Q: The target is a YlxR family protein from Eubacteriales: MTLRQVPQRTCVGCRGTFPQKQLLRIAAKGPGGVSLDLTQKMPGRGAYLCYSEECLEKAKKRQSLQRALRCPLPEIIWIEIDQAVKSAHKREE

The starting nanobody, numbered sequentially along its chain, is: QVQLVESGGGLVQVGGSLRLSCVVSGSISPLYFIGWYRQAPGKRREMVADIGVPGLERYAGSVKGRFTISRDNAKKTSYLQMNNVKPEDTGVYYCRLTFLDSYWGQGTQVTVSS

Predicted complex (target, then binder):
Amino acid sequence: MTLRQVPQRTCVGCRGTFPQKQLLRIAAKGPGGVSLDLTQKMPGRGAYLCYSEECLEKAKKRQSLQRALRCPLPEIIWIEIDQAVKSAHKREE
Amino acid sequence: QVQLVESGGGLVQVGGSLRLSCVVSGSISPLYFIGWYRQAPGKRREMVADIGVPGLERYAGSVKGRFTISRDNAKKTSYLQMNNVKPEDTGVYYCRLTFLDSYWGQGTQVTVSS
């Protein structure tokens, strides 16, 4: 019996491939429509990032989120991404 | 201020079921992780299960297959469904919420009797 395969996505930071639910999704429907997609189901272009400070820093340096989403990211979105990554690290303490 | 209130603890027979609830009060981003730890007398507090918003469920090996964690974001509540309980599940169960910092409830006692 074969279990249903879990969707796989690539982190824009480390370029590794992981189950979609393990990654933070940022979704865009144009510049005013950028948000963190906590449901994994929001319409629009998506980009995926590990909950990792290292991956976030790589993505910032290379502008990987902006390129994948084809738009700039508002500062509030960067703040929320940072909060999500830091909370995931605090989880391990 | 974020506060966590656990409920649903009590006495349960070996092999029985019990459901714990943790209600989150106060203003907080939905980006948090929420879960359950337990502490038996004379032992360290140990993780039982936790969950993030896109899922990311984790379970201690000793409870995997028997316990199920969930969250209802509209009610700001986490649930721990405990099935097929064993004597070693006895302890005080604490809710933990993590968003930049950790917040803990005061605990609810679960006692498994034969």

A: All structures and binding effects here are computed rather than measured, and may be mistaken.

Q: How would T98E change the binder's engagement with the target?

A: It is predicted to weaken engagement greatly. Binder T98, in CDR3, rests against target K90 and R91, but the glutamate design has no reliable placement. Despite those positive neighbors, the site may not accommodate a longer, charged side chain. The starting design remains the reference.

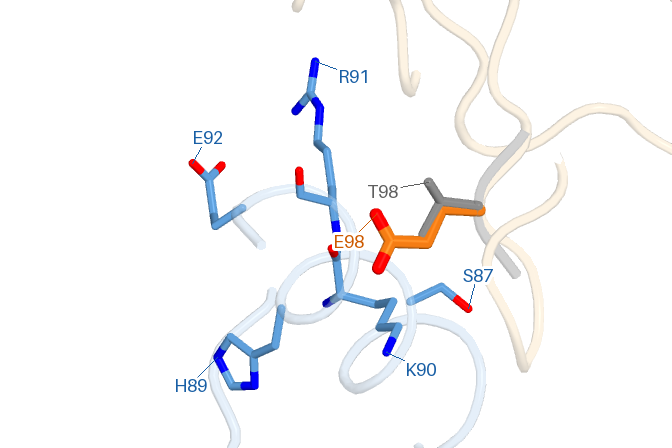
T98E overlaid on the reference pose near target S87, K90 and R91, with the old side chain gray, the new one orange and target residues blue. Only one of the repeated predictions is pictured each time, with dashes for its possible hydrogen bonds; a bond that most other predictions lack is treated as absent in the text.

Q: Judge the L56D and F99G design: does predicted binding drop?

A: Yes, predicted binding drops sharply. In CDR2, D56 keeps the leucine's backbone hydrogen bond to target R91 and adds a salt bridge there, but gives up packing against target Q22 and Y51. In CDR3, F99 lies against target Q83, whereas G99 only grazes the helix further along. Binder R96, L100 and D101 also lose polar contacts. Glycine may loosen CDR3, though either replacement could be responsible.

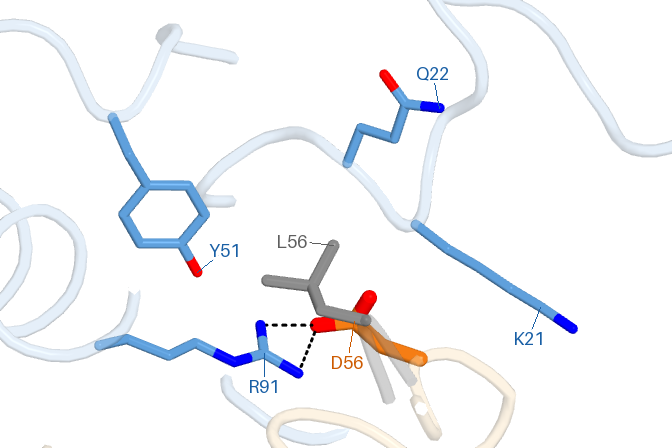
L56D beside target K21, Q22, Y51 and R91.

Q: Is S102N likely to make the binder stickier?

A: No, likely far less sticky. Binder S102, in CDR3, just brushes target K90, and with asparagine the complex becomes uncertain. So faint a contact does not explain so large an effect.

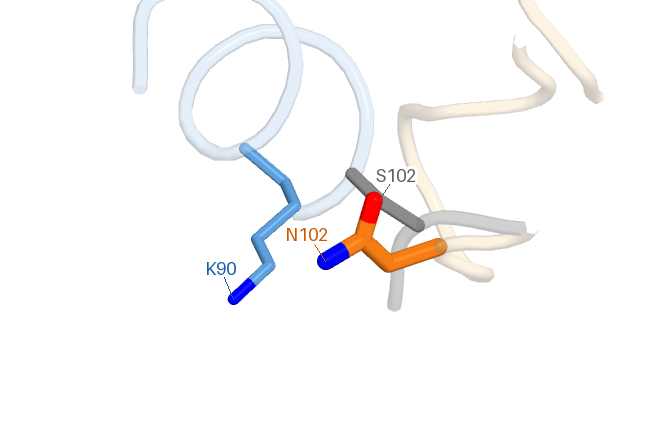
S102N superimposed on the reference pose, next to target K90.

Q: Can you tell me whether P54E damages the interface?

A: Yes, binding likely suffers badly. Binder P54, in CDR2, sits against target Q40, while the glutamate design finds no dependable fit. Trading a rigid ring for a flexible, charged chain may unsettle the loop.

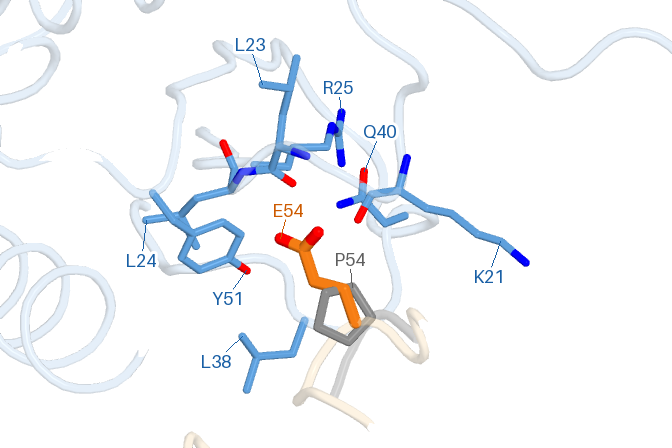
P54E overlaid on the reference pose near target K21, L38, Q40 and Y51.

Q: Would the F33H design be expected to bind less well than the reference?

A: Yes, much weaker binding is predicted. Binder F33, in CDR1, covers S87, A88 and R91 on the target helix. Histidine leaves the binding position unresolved, perhaps because its smaller, more polar ring is a poor cover for that patch.

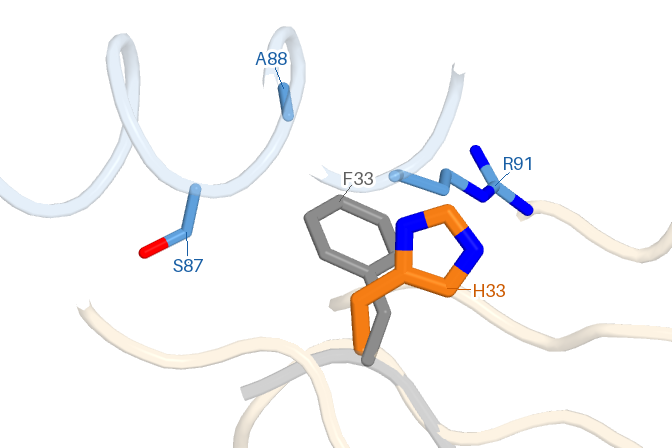
F33H set into the reference pose by target S87, A88 and R91.

Q: How would L56W change engagement?

A: It is expected to weaken it severely. Binder L56 nestles against target Q22 and Y51 and makes a backbone hydrogen bond to R91. No convincing complex emerges with tryptophan, which may be too bulky here.

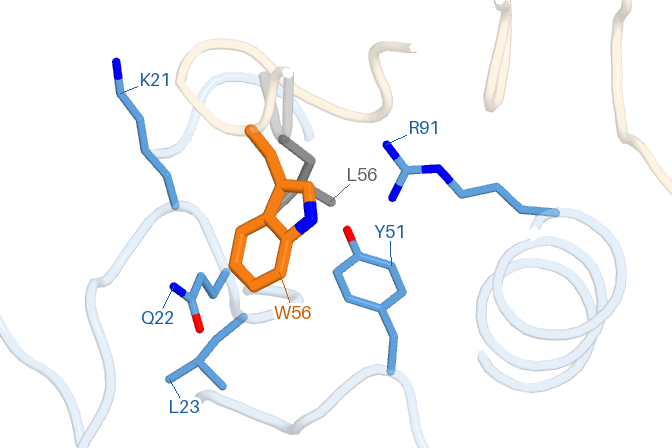
L56W superimposed on the reference pose among target K21, Q22, Y51 and R91.

Q: Judge R96Y: does predicted binding drop?

A: Yes, it falls steeply in the prediction. Binder R96, in CDR3, hydrogen-bonds to the backbone of target K90, R91 and E93, around the end of the helix. The tyrosine design cannot be placed with confidence. Arginine can donate to several backbone carbonyls at once, which a lone hydroxyl probably cannot reproduce.

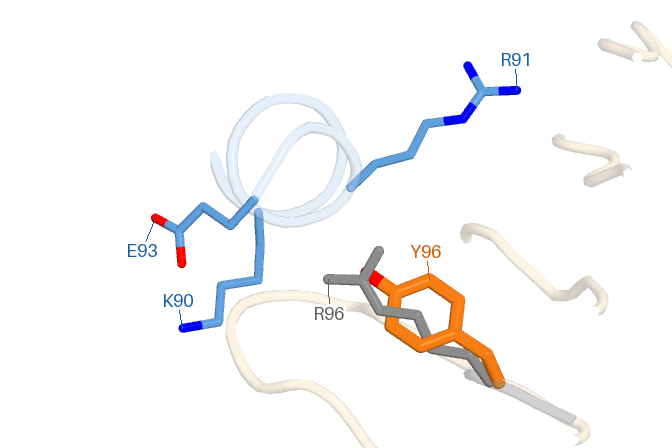
R96Y overlaid on the reference pose alongside target K90, R91 and E93.

Q: Is T98V likely to make the binder stickier?

A: Yes, likely stickier, and this design becomes the reference. Binder V98 retains the threonine's packing against target K90 and R91 and also meets S87. Valine has a similar shape, with a methyl replacing the hydroxyl. Together with the glutamate result, this suggests a site suited to compact, nonpolar contact with the carbon stretches of lysine and arginine.

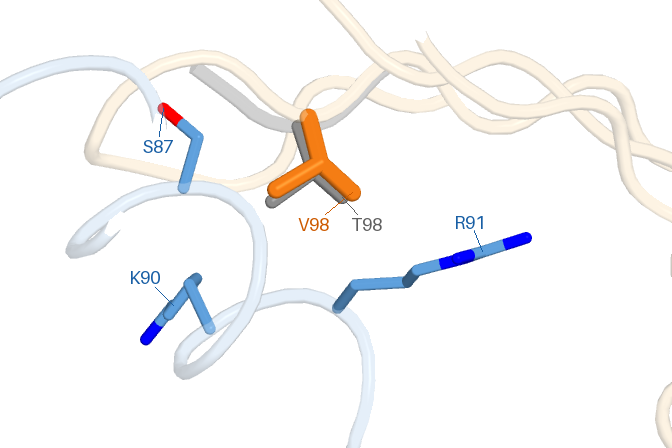
T98V with target S87, K90 and R91.

Q: Can you say whether F33L with L100Y damages the interface?

A: Yes, binding likely suffers heavily. In the reference, binder F33 covers target S87, A88 and R91, while L100, in CDR3, leans on Q83 and K86 and makes a backbone hydrogen bond to S87. The new design has no trustworthy placement. Removing one ring and adding another may spoil the fit along the helix, but their effects cannot be separated here.

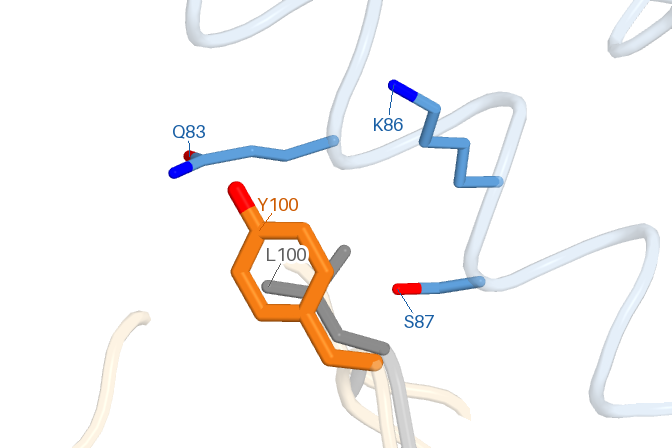
L100Y set into the reference pose near target Q83, K86 and S87.

Q: Would the design with G52R and F99P be expected to bind less well than the reference?

A: Yes, far weaker binding is expected. Binder G52, in CDR2, lightly touches target R91, and F99 rests on Q83. After both replacements, the arrangement of the complex is unclear. Arginine could crowd or repel target R91, and proline could distort CDR3.

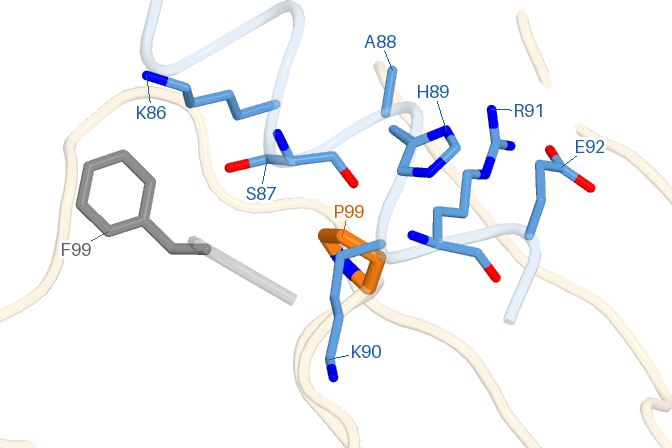
F99P overlaid on the reference pose by target K86, S87, K90 and R91.

Q: How would P30I change engagement?

A: It weakens predicted engagement. Proline and isoleucine at this CDR1 position both contact target L38, so the contacts do not explain the decline. Proline may help hold the loop's shape.

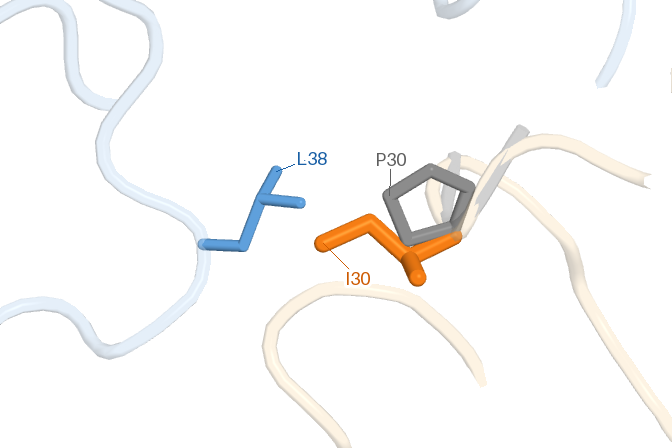
P30I next to target L38.

Q: Judge L56K with F99R: does predicted binding drop?

A: Yes, computed binding drops a long way. In the current reference, binder L56 meets target K21 and Q22, and F99 meets Q83. The new design settles into no clear position. Added positive charge may be unwelcome on a surface rich in lysine and arginine, though neither replacement is isolated.

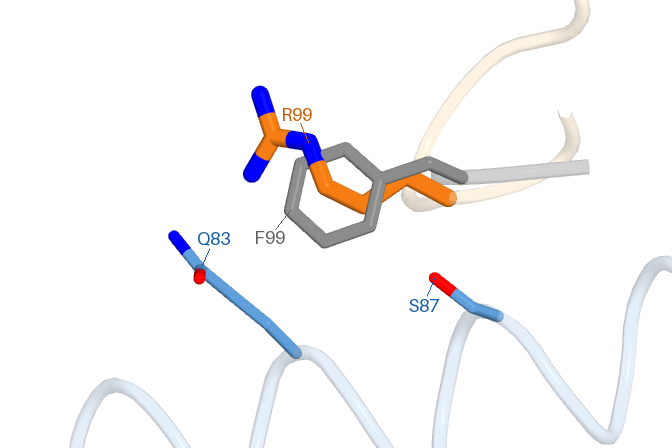
F99R near target Q83 and S87.

Q: Is V53P likely to make the binder stickier?

A: Yes, likely stickier, so it joins T98V in the reference. Binder P53, in CDR2, keeps the valine's contact with target L38 but loses a backbone hydrogen bond to target Y51. That does not account for the gain; possibly proline stiffens the loop in a useful shape.

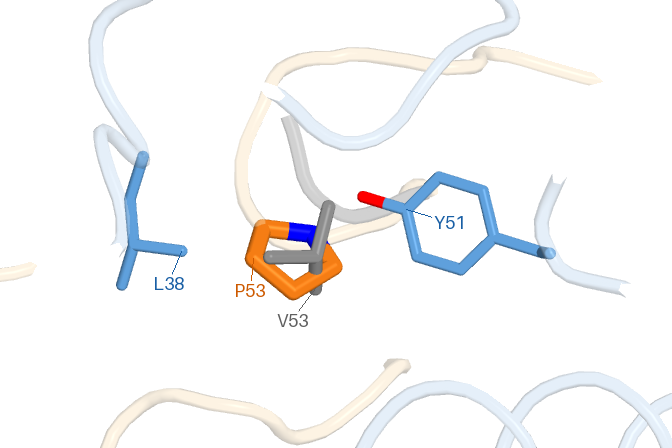
V53P beside target L38 and Y51.

Q: Can you tell me whether P53F with P54L damages the interface?

A: Yes, binding likely suffers. Binder F53 reaches beyond target L38 to Y51 and A84, while L54 trades the proline's contacts with target Q40 and Y51 for L38. Meanwhile, binder P30 loses target L38 and binder F33 loses target Y51. The larger side chains may displace their neighbors, or the loop may need the prolines' rigidity.

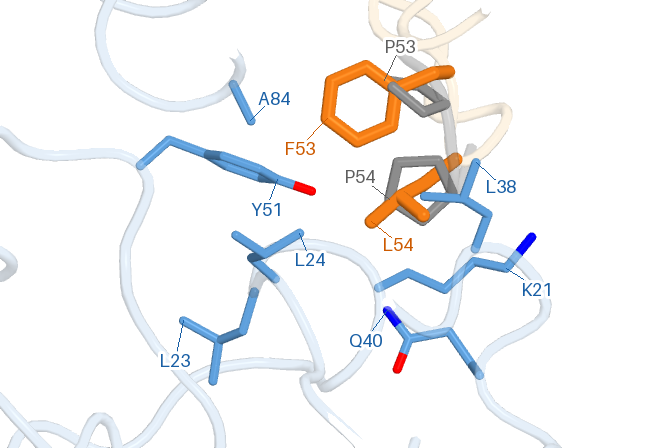
P53F and P54L among target L38, Q40, Y51 and A84.

Q: Would a design with F33L alone be expected to bind less well than the reference?

A: Yes, weaker binding is predicted. Binder L33 still touches target S87 and R91 but misses Y51 and A88, which the phenylalanine reaches in this reference. Binder P30, L56 and R96 also lose contacts, with target L38, Q22 and E93 respectively. Since histidine also fares poorly, the site seems to favor a broad, nonpolar ring.

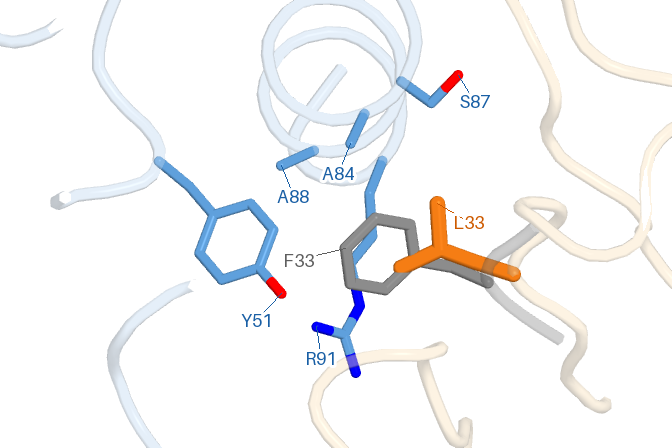
F33L with target Y51, S87, A88 and R91.

Q: How would G52T with L56A change engagement?

A: They are predicted to strengthen it, and both are kept. Binder T52 skims target K21 as well as the R91 that glycine grazes. Binder A56 still meets target K21 and Q22, but loses Y51 and the backbone hydrogen bond to R91. Binder P54 shifts its contact from target Y51 to K21, and binder R96 loses its bond to target E93. A smaller residue at 56 may let CDR2 settle differently, but the contacts offer no clear cause, and neither replacement can take sole credit.

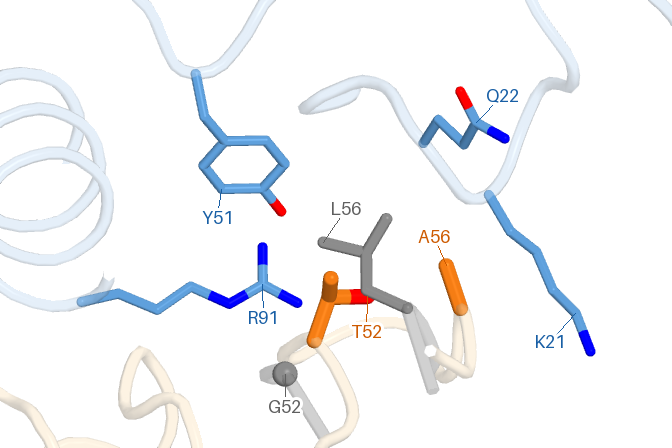
G52T and L56A near target K21, Q22, Y51 and R91.

Q: Which design comes out best overall?

A: The one carrying G52T, V53P, L56A and T98V, which has a confidently modelled interface and is predicted to bind far better than the start: QVQLVESGGGLVQVGGSLRLSCVVSGSISPLYFIGWYRQAPGKRREMVADITPPGAERYAGSVKGRFTISRDNAKKTSYLQMNNVKPEDTGVYYCRLVFLDSYWGQGTQVTVSS

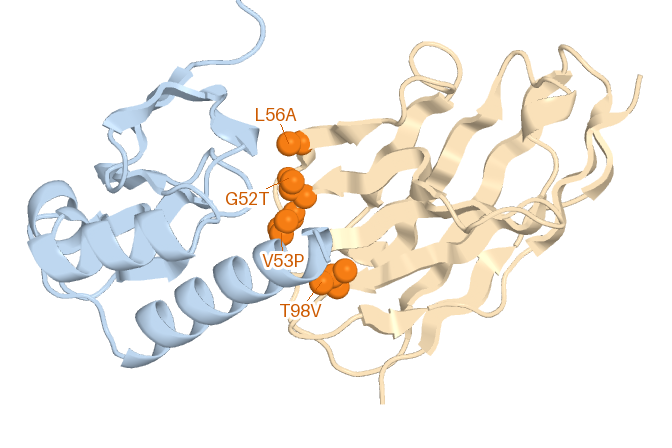
The whole final complex, with the target pale blue, the binder pale orange and side chains that differ from the start as orange spheres.

Q: What does this target want from a binder?

A: The predictions favor a close fit along the target helix from Q83 to R91. That means a broad, nonpolar ring at binder 33, a compact hydrophobic residue at 98 and an arginine at 96 to bond with the target backbone. Binder F99 and L100 line the same helix, though they are only ever replaced in paired designs. Binder D50, R58 and D101 form salt bridges with target R91, E92 and K90 respectively, and their individual importance is untested.

Around target L38, the predictions favor prolines at binder 30 and 53, alongside binder L31, with another proline at 54 facing target K21 and Q40. Threonine at 52 and alanine at 56 are favored as a pair.

The predictions argue against glutamate at binder 54 or 98, tryptophan at 56, tyrosine at 96, histidine or leucine at 33, isoleucine at 30 and asparagine at 102. Although the target surface is rich in positive residues, every design that adds a charged side chain, of either sign, is predicted to bind much worse.